Scientist: The target is an anti-sigma factor antagonist from an unclassified Marinomonas, possibly a single domain of it: MIMQTQYDEKKHALVIQIEGRFDFSCHKAFKDAYSSVESNCKFELDMTKVTYVDSSALGMLLLLRDYAGGDQGEIVLSHCNDAVEKILRIANFDRLFSLH

The starting binder is a nanobody, numbered sequentially along its chain: QVQLVESGGGLVQAGGSLRLACIASGRSISFFAMAWFRQAPGKEREFVAAINWNGGSTYYGESVKGRFTISRDNAKNTVYLQMNRLKPEDTAVYFCAAGFFAPGTKATEEDVDFWGQGTQVTVSS

Predicted starting complex, target first:
């Protein structure tokens, strides 16, 4: 698993790029990444290279949402592959996150 | 936010059994690994048992292995600890914990995102 961050000045957003499996092993790195910025920041998770998500990943996304202010937060999951997107939509995460 | 509330503690004679329950609210526990910890007076909090998000993998501390069973019912948002053949040294406050732990290994407190308030278990000789 590889996780990289950069702040996108144009979007006023923290971009978190995730590569490989998004599972429990990502917990500390993911939490460190999003907690490095103010909670009112916009968040974009670049999922282009994510190959796998499980229930742990869904839980970690919910914790990010809690950090970002719940319904007040702006979180985008971008470039999910078909399998990952299906998992997210079955869990009704399209109601909680913006999927692009 | 996940709120965890333990119940089922109390006084029991050595050799007896108790079943602890930890009821979660705010969010489904189906996203979390769950664990029980305990803290005896004057001692550090110690790991008791862990169970992965779907119940497929469990792990026990050496002192409780074979006597305690952790289980979960995600439909009821509840985690249980069945404690059999209780000994006076099992006397402690038992805490429910939720987080992200490696399956089949001991949980550490660093990996816990949510703690319950604890329930007292007292085992009399």
């Amino acid at each position: 698993m590889i996780m990289q961050t950069q702040y996108d000045e144009k979007k006023h957003a923290l971009v978190i790029q995730i590569e490989g499996r998004f599972d429990f092993s990502c917990h500390k790195a993911f939490k460190d990444a999003y907690s490095s910025v103010e909670s009112n920041c916009k968040f974009e998770l670049d999922m282009t290279k994510v190959t796998y998500v499980d229930s742990s990943a869904l839980g970690m996304l919910l914790l990010l949402r809690d950090y970002a202010g719940g319904d007040q937060g702006e979180i985008v999951l971008s470039h999910c592959n078909d399998a990952v997107e299906k998992i997210l939509r079955i869990a009704n995460f399209d109601r909680l996150f913006s999927l692009h | 936010q996940v709120q965890l509330v333990e119940s089922g503690g109390g006084l029991v004679q050595a050799g007896g059994s108790l079943r602890l329950a930890c009821i979660a609210s705010g969010r489904s526990i189906s996203f979390f690994a769950m664990a029980w910890f305990r803290q005896a007076p004057g001692k550090e909090r110690e790991f008791v048992a862990a169970i992965n998000w779907n119940g497929g993998s469990t792990y026990y501390g050496e002192s409780v292995k074979g006597r305690f069973t952790i289980s979960r019912d995600n439909a009821k948002n509840t985690v249980y600890l069945q404690m059999n053949r209780l000994k006076p040294e099992d006397t402690a406050v038992y805490f429910c914990a939720a987080g992200f732990f490696a399956p089949g290994t001991k949980a550490t407190e660093e990996d816990v995102d949510f703690w319950g308030q604890g329930t007292q278990v007292t085992v009399s000789s």

Colleague: Nothing here is measured in a lab; structures and outcomes alike are computed predictions.

Scientist: The first step is F31S in the binder's CDR1, where the phenylalanine rests against the target's L58, G59 and L62. What happens?

Colleague: The variant is a poorer predicted binder, and its position on the target is uncertain. Serine is probably too small and polar to cover that nonpolar stretch of helix. The starting design remains the incumbent.

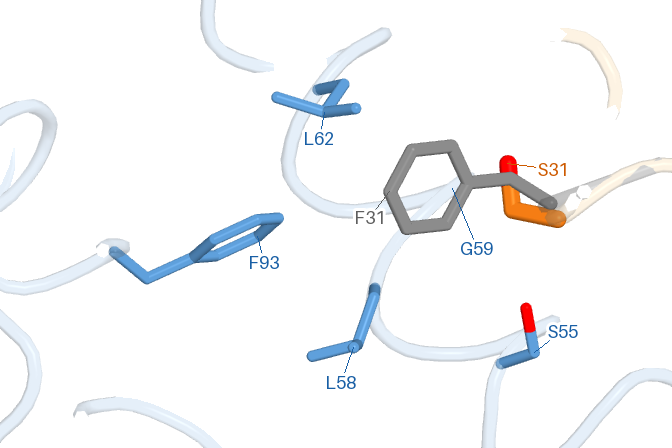
F31S is overlaid on the earlier pose, with the old side chain gray, the new one orange, and target residues S55, L58, G59, L62 and F93 blue. Here and below, any dashes link polar atoms that lie close in one sampled model; the text counts only contacts that most of the models share.

Scientist: What about F31D, facing the same three target residues?

Colleague: That also gives a poorer predicted binder with no reliable placement. Aspartate removes the ring and would bring a charge against leucines, where shedding its water is likely to be costly.

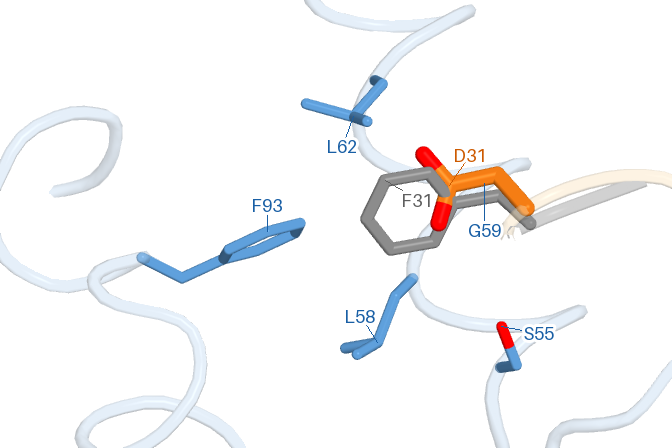
F31D is overlaid on the earlier pose beside target residues S55, L58, G59, L62 and F93.

Scientist: The binder's neighbouring F32 touches the target's L63. How does F32E fare?

Colleague: It is a poorer predicted binder than the incumbent. Its contacts can't be assigned with confidence, but a charged glutamate is presumably a worse partner for leucine than a nonpolar ring is.

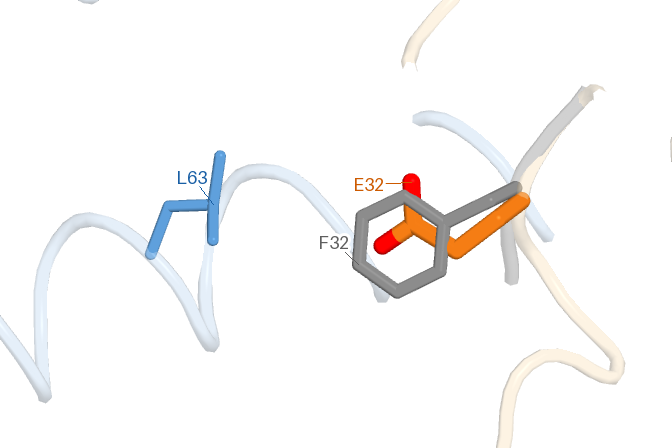
F32E is overlaid on the earlier pose beside target residue L63.

Scientist: Also in CDR1, R27 lies against the target's L62 and forms a salt bridge with its D66. What does R27G do?

Colleague: It makes a poorer predicted binder, without a dependable pose. Glycine has no side chain to supply either the charge pairing or the packing, and it may also loosen the loop.

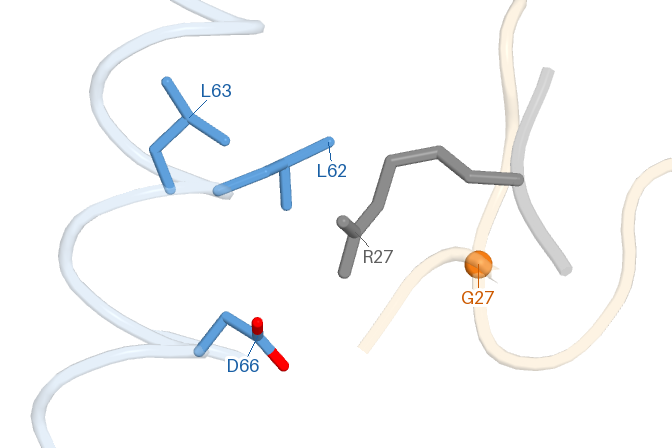
R27G is shown with target residues L62, L63 and D66.

Scientist: In CDR3, P103 sits against the target's F24. What comes of P103F?

Colleague: The result is a poorer predicted binder whose docking is unclear. Two aromatic rings can pack well, but proline's compact shape and constrained backbone may be what fits this loop against F24.

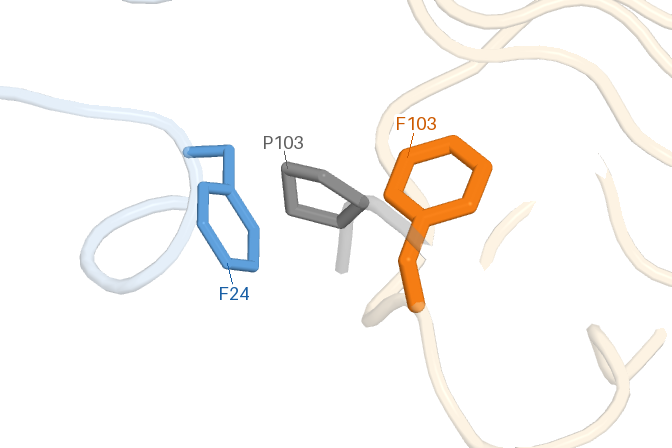
P103F is shown with target residue F24.

Scientist: W53 in CDR2 leans on the target's S55. How does W53N compare?

Colleague: It is a better predicted binder and becomes the incumbent. N53 makes a hydrogen bond to the target's S55, while the binder's S30 loses its backbone hydrogen bond to that residue. A small amide seems to suit this polar spot better than a bulky ring.

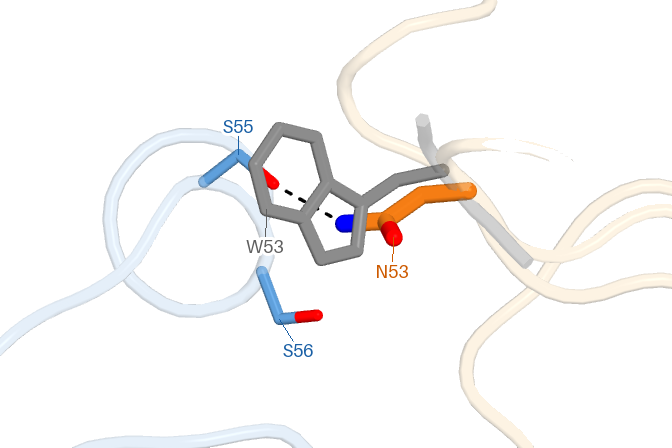
W53N is shown with target residues S55 and S56.

Scientist: With N53 carried forward, the next change is A102S in CDR3, where the alanine contacts the target's F24. What follows?

Colleague: Predicted binding is about the same, so the incumbent keeps its alanine. Serine still meets F24, which suggests that a similarly small side chain fits, with no evident benefit from the hydroxyl.

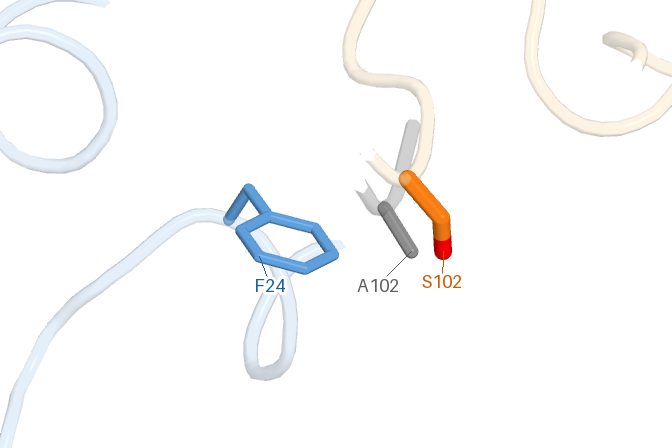
A102S is shown with target residue F24.

Scientist: K106 in CDR3 has no consistent contact with the target. What about K106A?

Colleague: The two are comparable predicted binders, and lysine stays. Alanine makes no lasting contact either, so this side chain probably lies outside the interface.

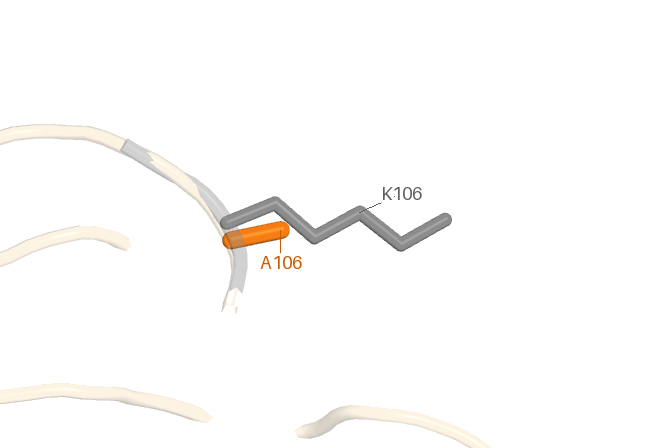
K106A is shown, with no target residue near enough to draw.

Scientist: Back in CDR1, F31W replaces the ring lying on the target's L58, G59 and L62. What is the effect?

Colleague: It is about as good a predicted binder as the incumbent, which retains F31. Tryptophan covers those three residues and also reaches the target's F93. Set beside serine and aspartate, this suggests the patch favors a large nonpolar ring, though further bulk brings no clear gain.

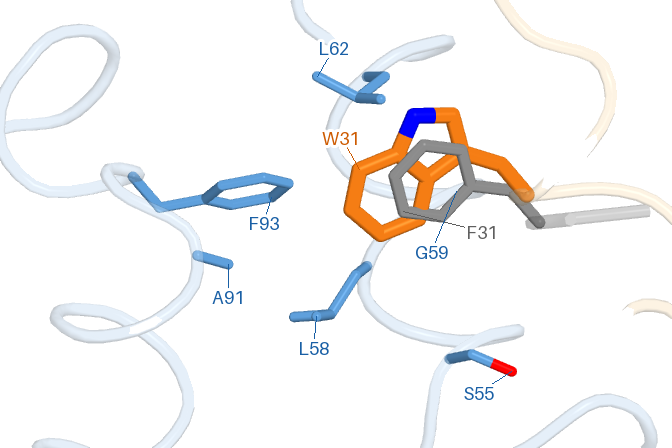
F31W is shown with target residues S55, L58, G59, L62, A91 and F93.

Scientist: And A102V, at the CDR3 alanine touching the target's F24?

Colleague: Valine yields a poorer predicted binder that can't be placed with confidence. Since alanine and serine both fit, the likely limit is space, with branched valine crowding F24 or the binder's own loop.

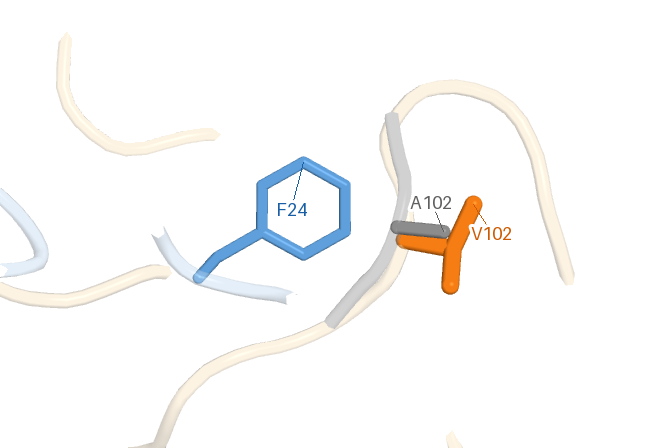
A102V is shown with target residue F24.

Scientist: F31N puts an amide where the binder's phenylalanine meets the target's L58, G59 and L62. How does that go?

Colleague: It is a poorer predicted binder, with no trustworthy pose. Asparagine is neutral, so charge alone can't account for the losses at this position. What serine, aspartate and asparagine all lack is a broad nonpolar face, and that is the likely cause.

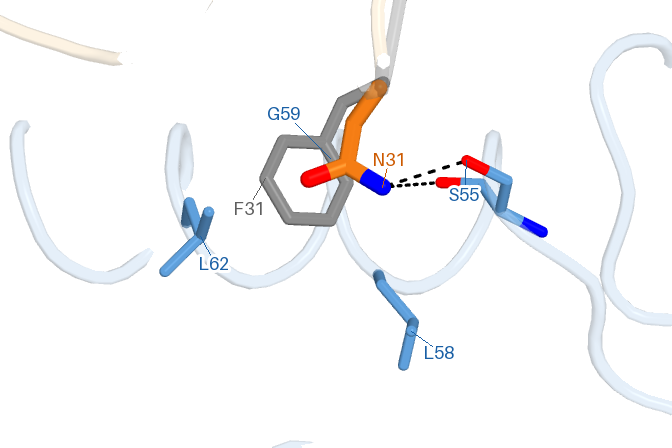
F31N is shown with target residues S55, L58, G59 and L62.

Scientist: F101 in CDR3 only grazes the target's F24. What does F101Y do?

Colleague: It leaves predicted binding essentially unchanged and isn't adopted. Tyrosine's contact with F24 is just as marginal, so the added hydroxyl apparently has little to work with.

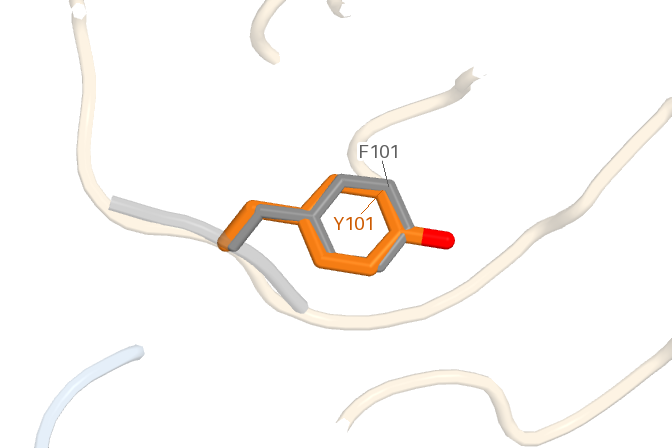
F101Y is shown, with no target residue close enough to include.

Scientist: Further along CDR3, F114 rests on the target's L63. How about F114L?

Colleague: That step produces a poorer predicted binder. Leucine makes no sustained contact with the target, and the binder's framework residue Q1 loses its backbone hydrogen bond to the target's D66. Being hydrophobic seems insufficient here; the ring's reach probably matters too.

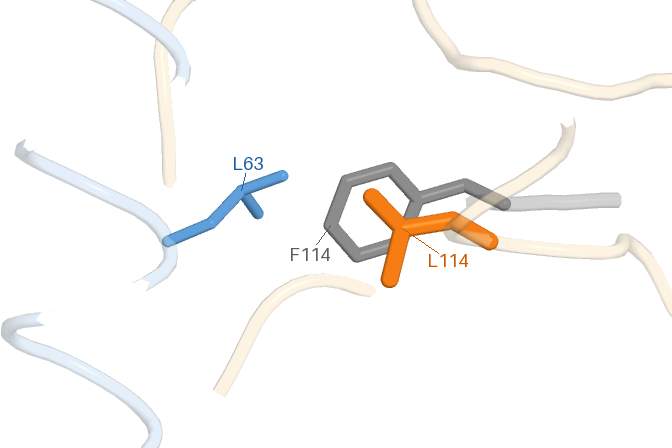
F114L is shown with target residue L63.

Scientist: P103I replaces the CDR3 proline beside the target's F24. Where does that leave things?

Colleague: With a poorer predicted binder, so proline stays. Isoleucine doesn't hold the contact with F24. Both it and phenylalanine are nonpolar, which points to proline's geometry as the useful feature.

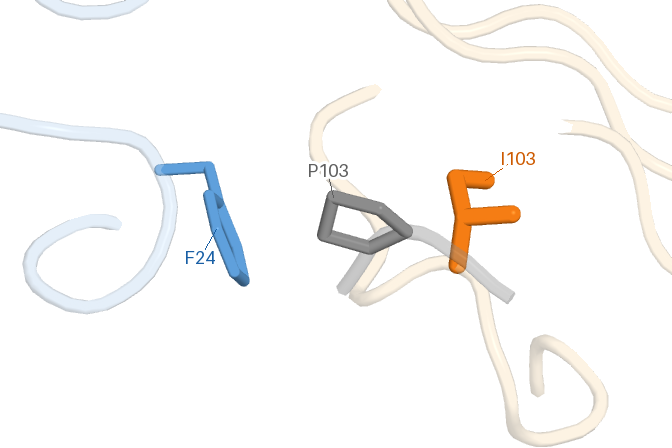
P103I is shown with target residue F24.

Scientist: The binder's G56, in CDR2, makes no regular contact with the target. What happens with G56D?

Colleague: It is a far better predicted binder and becomes the incumbent. D56 has no stable target contact either, but the binder's N53 gains a hydrogen bond to the target's S56. Replacing flexible glycine may settle CDR2 in a helpful shape, though the contacts don't fully explain so large a gain.

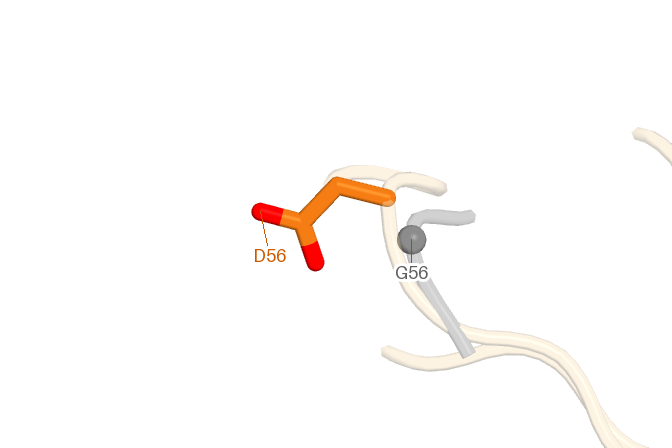
G56D is shown, with no target residue within drawing distance.

Scientist: The incumbent now carries N53 and D56. What about K106E, reversing the charge at a CDR3 position with no steady hold on the target?

Colleague: It is neither a better nor a poorer predicted binder, and isn't kept. Glutamate also stays out of regular contact. With positive, neutral and negative side chains faring alike, charge here appears unimportant.

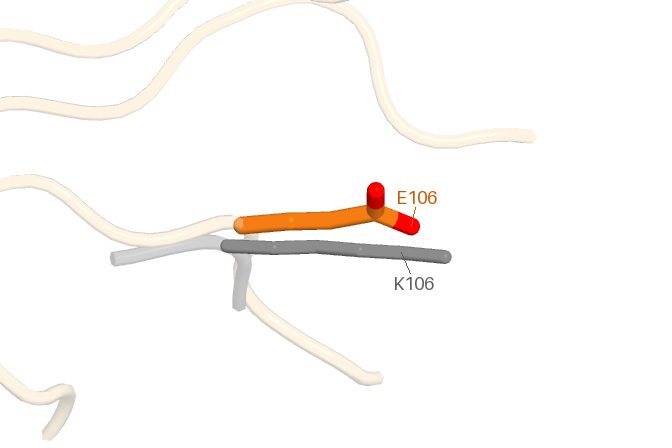
K106E is shown, with no target residue near enough to appear.

Scientist: D113 in CDR3 has three target partners: a hydrogen bond to H27, a salt bridge with K31 and packing against L63. What does D113I do?

Colleague: It gives a better predicted binder, which takes over as the incumbent. I113 only brushes H27 and L63, but other contacts shift. The binder's E110 now lies against the target's K28, and the binder's D111 gains packing and a hydrogen bond with H27. Meanwhile, binder residues F32 and F100 lose contact with the target's L63 and G59, respectively. The benefit may come from CDR3 settling differently, more than from anything isoleucine itself touches.

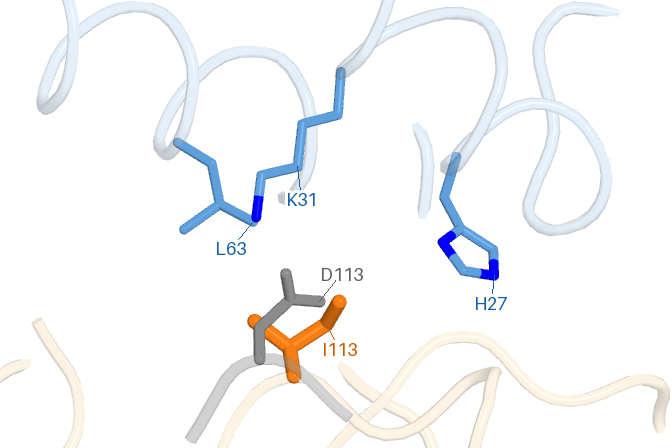
D113I is shown with target residues H27, K31 and L63.

Scientist: In that incumbent, CDR3's D111 touches and hydrogen bonds to the target's H27, and forms a salt bridge with its K28. How does D111W fare?

Colleague: It is a far poorer predicted binder. Tryptophan lies against H27 and K28 but makes neither polar interaction. The binder's E110 also loses its packing and salt bridge with K28, and the binder's F100 comes away from the target's F24. A bulky ring in place of a small acid probably disrupts the whole charged cluster.

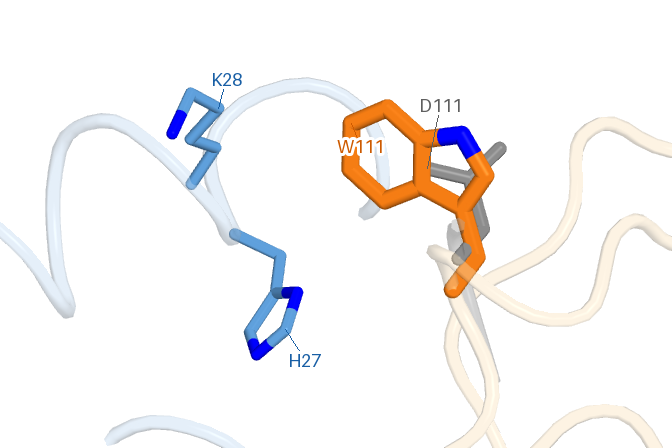
D111W is shown with target residues H27 and K28.

Scientist: Which design is best overall?

Colleague: The one carrying W53N, G56D and D113I, a far better predicted binder than the start, with a confidently modelled interface. Its sequence is: QVQLVESGGGLVQAGGSLRLACIASGRSISFFAMAWFRQAPGKEREFVAAINNNGDSTYYGESVKGRFTISRDNAKNTVYLQMNRLKPEDTAVYFCAAGFFAPGTKATEEDVIFWGQGTQVTVSS

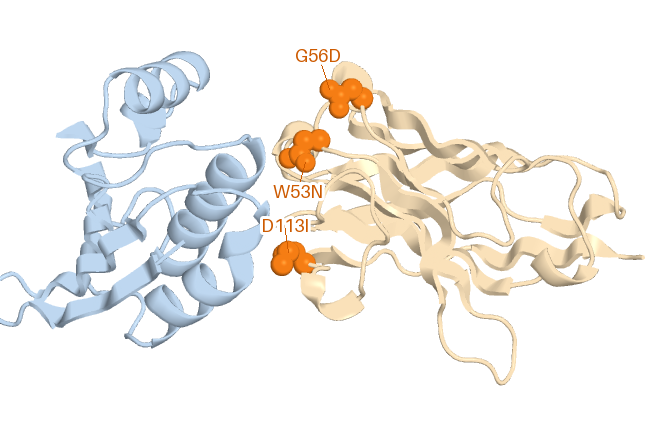
The final complex shows the target in pale blue and the binder in pale orange, with side chains that differ from the start as orange spheres.

Scientist: So what does this target want from a binder?

Colleague: The predictions favor nonpolar cover for its helices. That means an aromatic ring at binder position 31, over the target's L58, G59, L62 and F93, and phenylalanine at binder position 114, against the target's L63. The binder's F100 spans the target's F24, H27, S56, M60 and L63, although no step tests it. Beside F24, the binder does best with a small residue at 102 and proline at 103.

Around that core, they favor matched polar partners: binder R27 with target D66, binder N53 with target S55 and S56, and the binder's acidic E110 and D111 with target K28, with D111 also bonding to target H27. Aspartate at binder position 56 and isoleucine at 113 appear to help indirectly, while 101 and 106 tolerate the changes tried.

On the binder, the predictions argue against small polar residues at 31, glutamate at 32, glycine at 27, valine at 102, bulky replacements for P103, leucine at 114 and, above all, tryptophan in place of the acid at 111.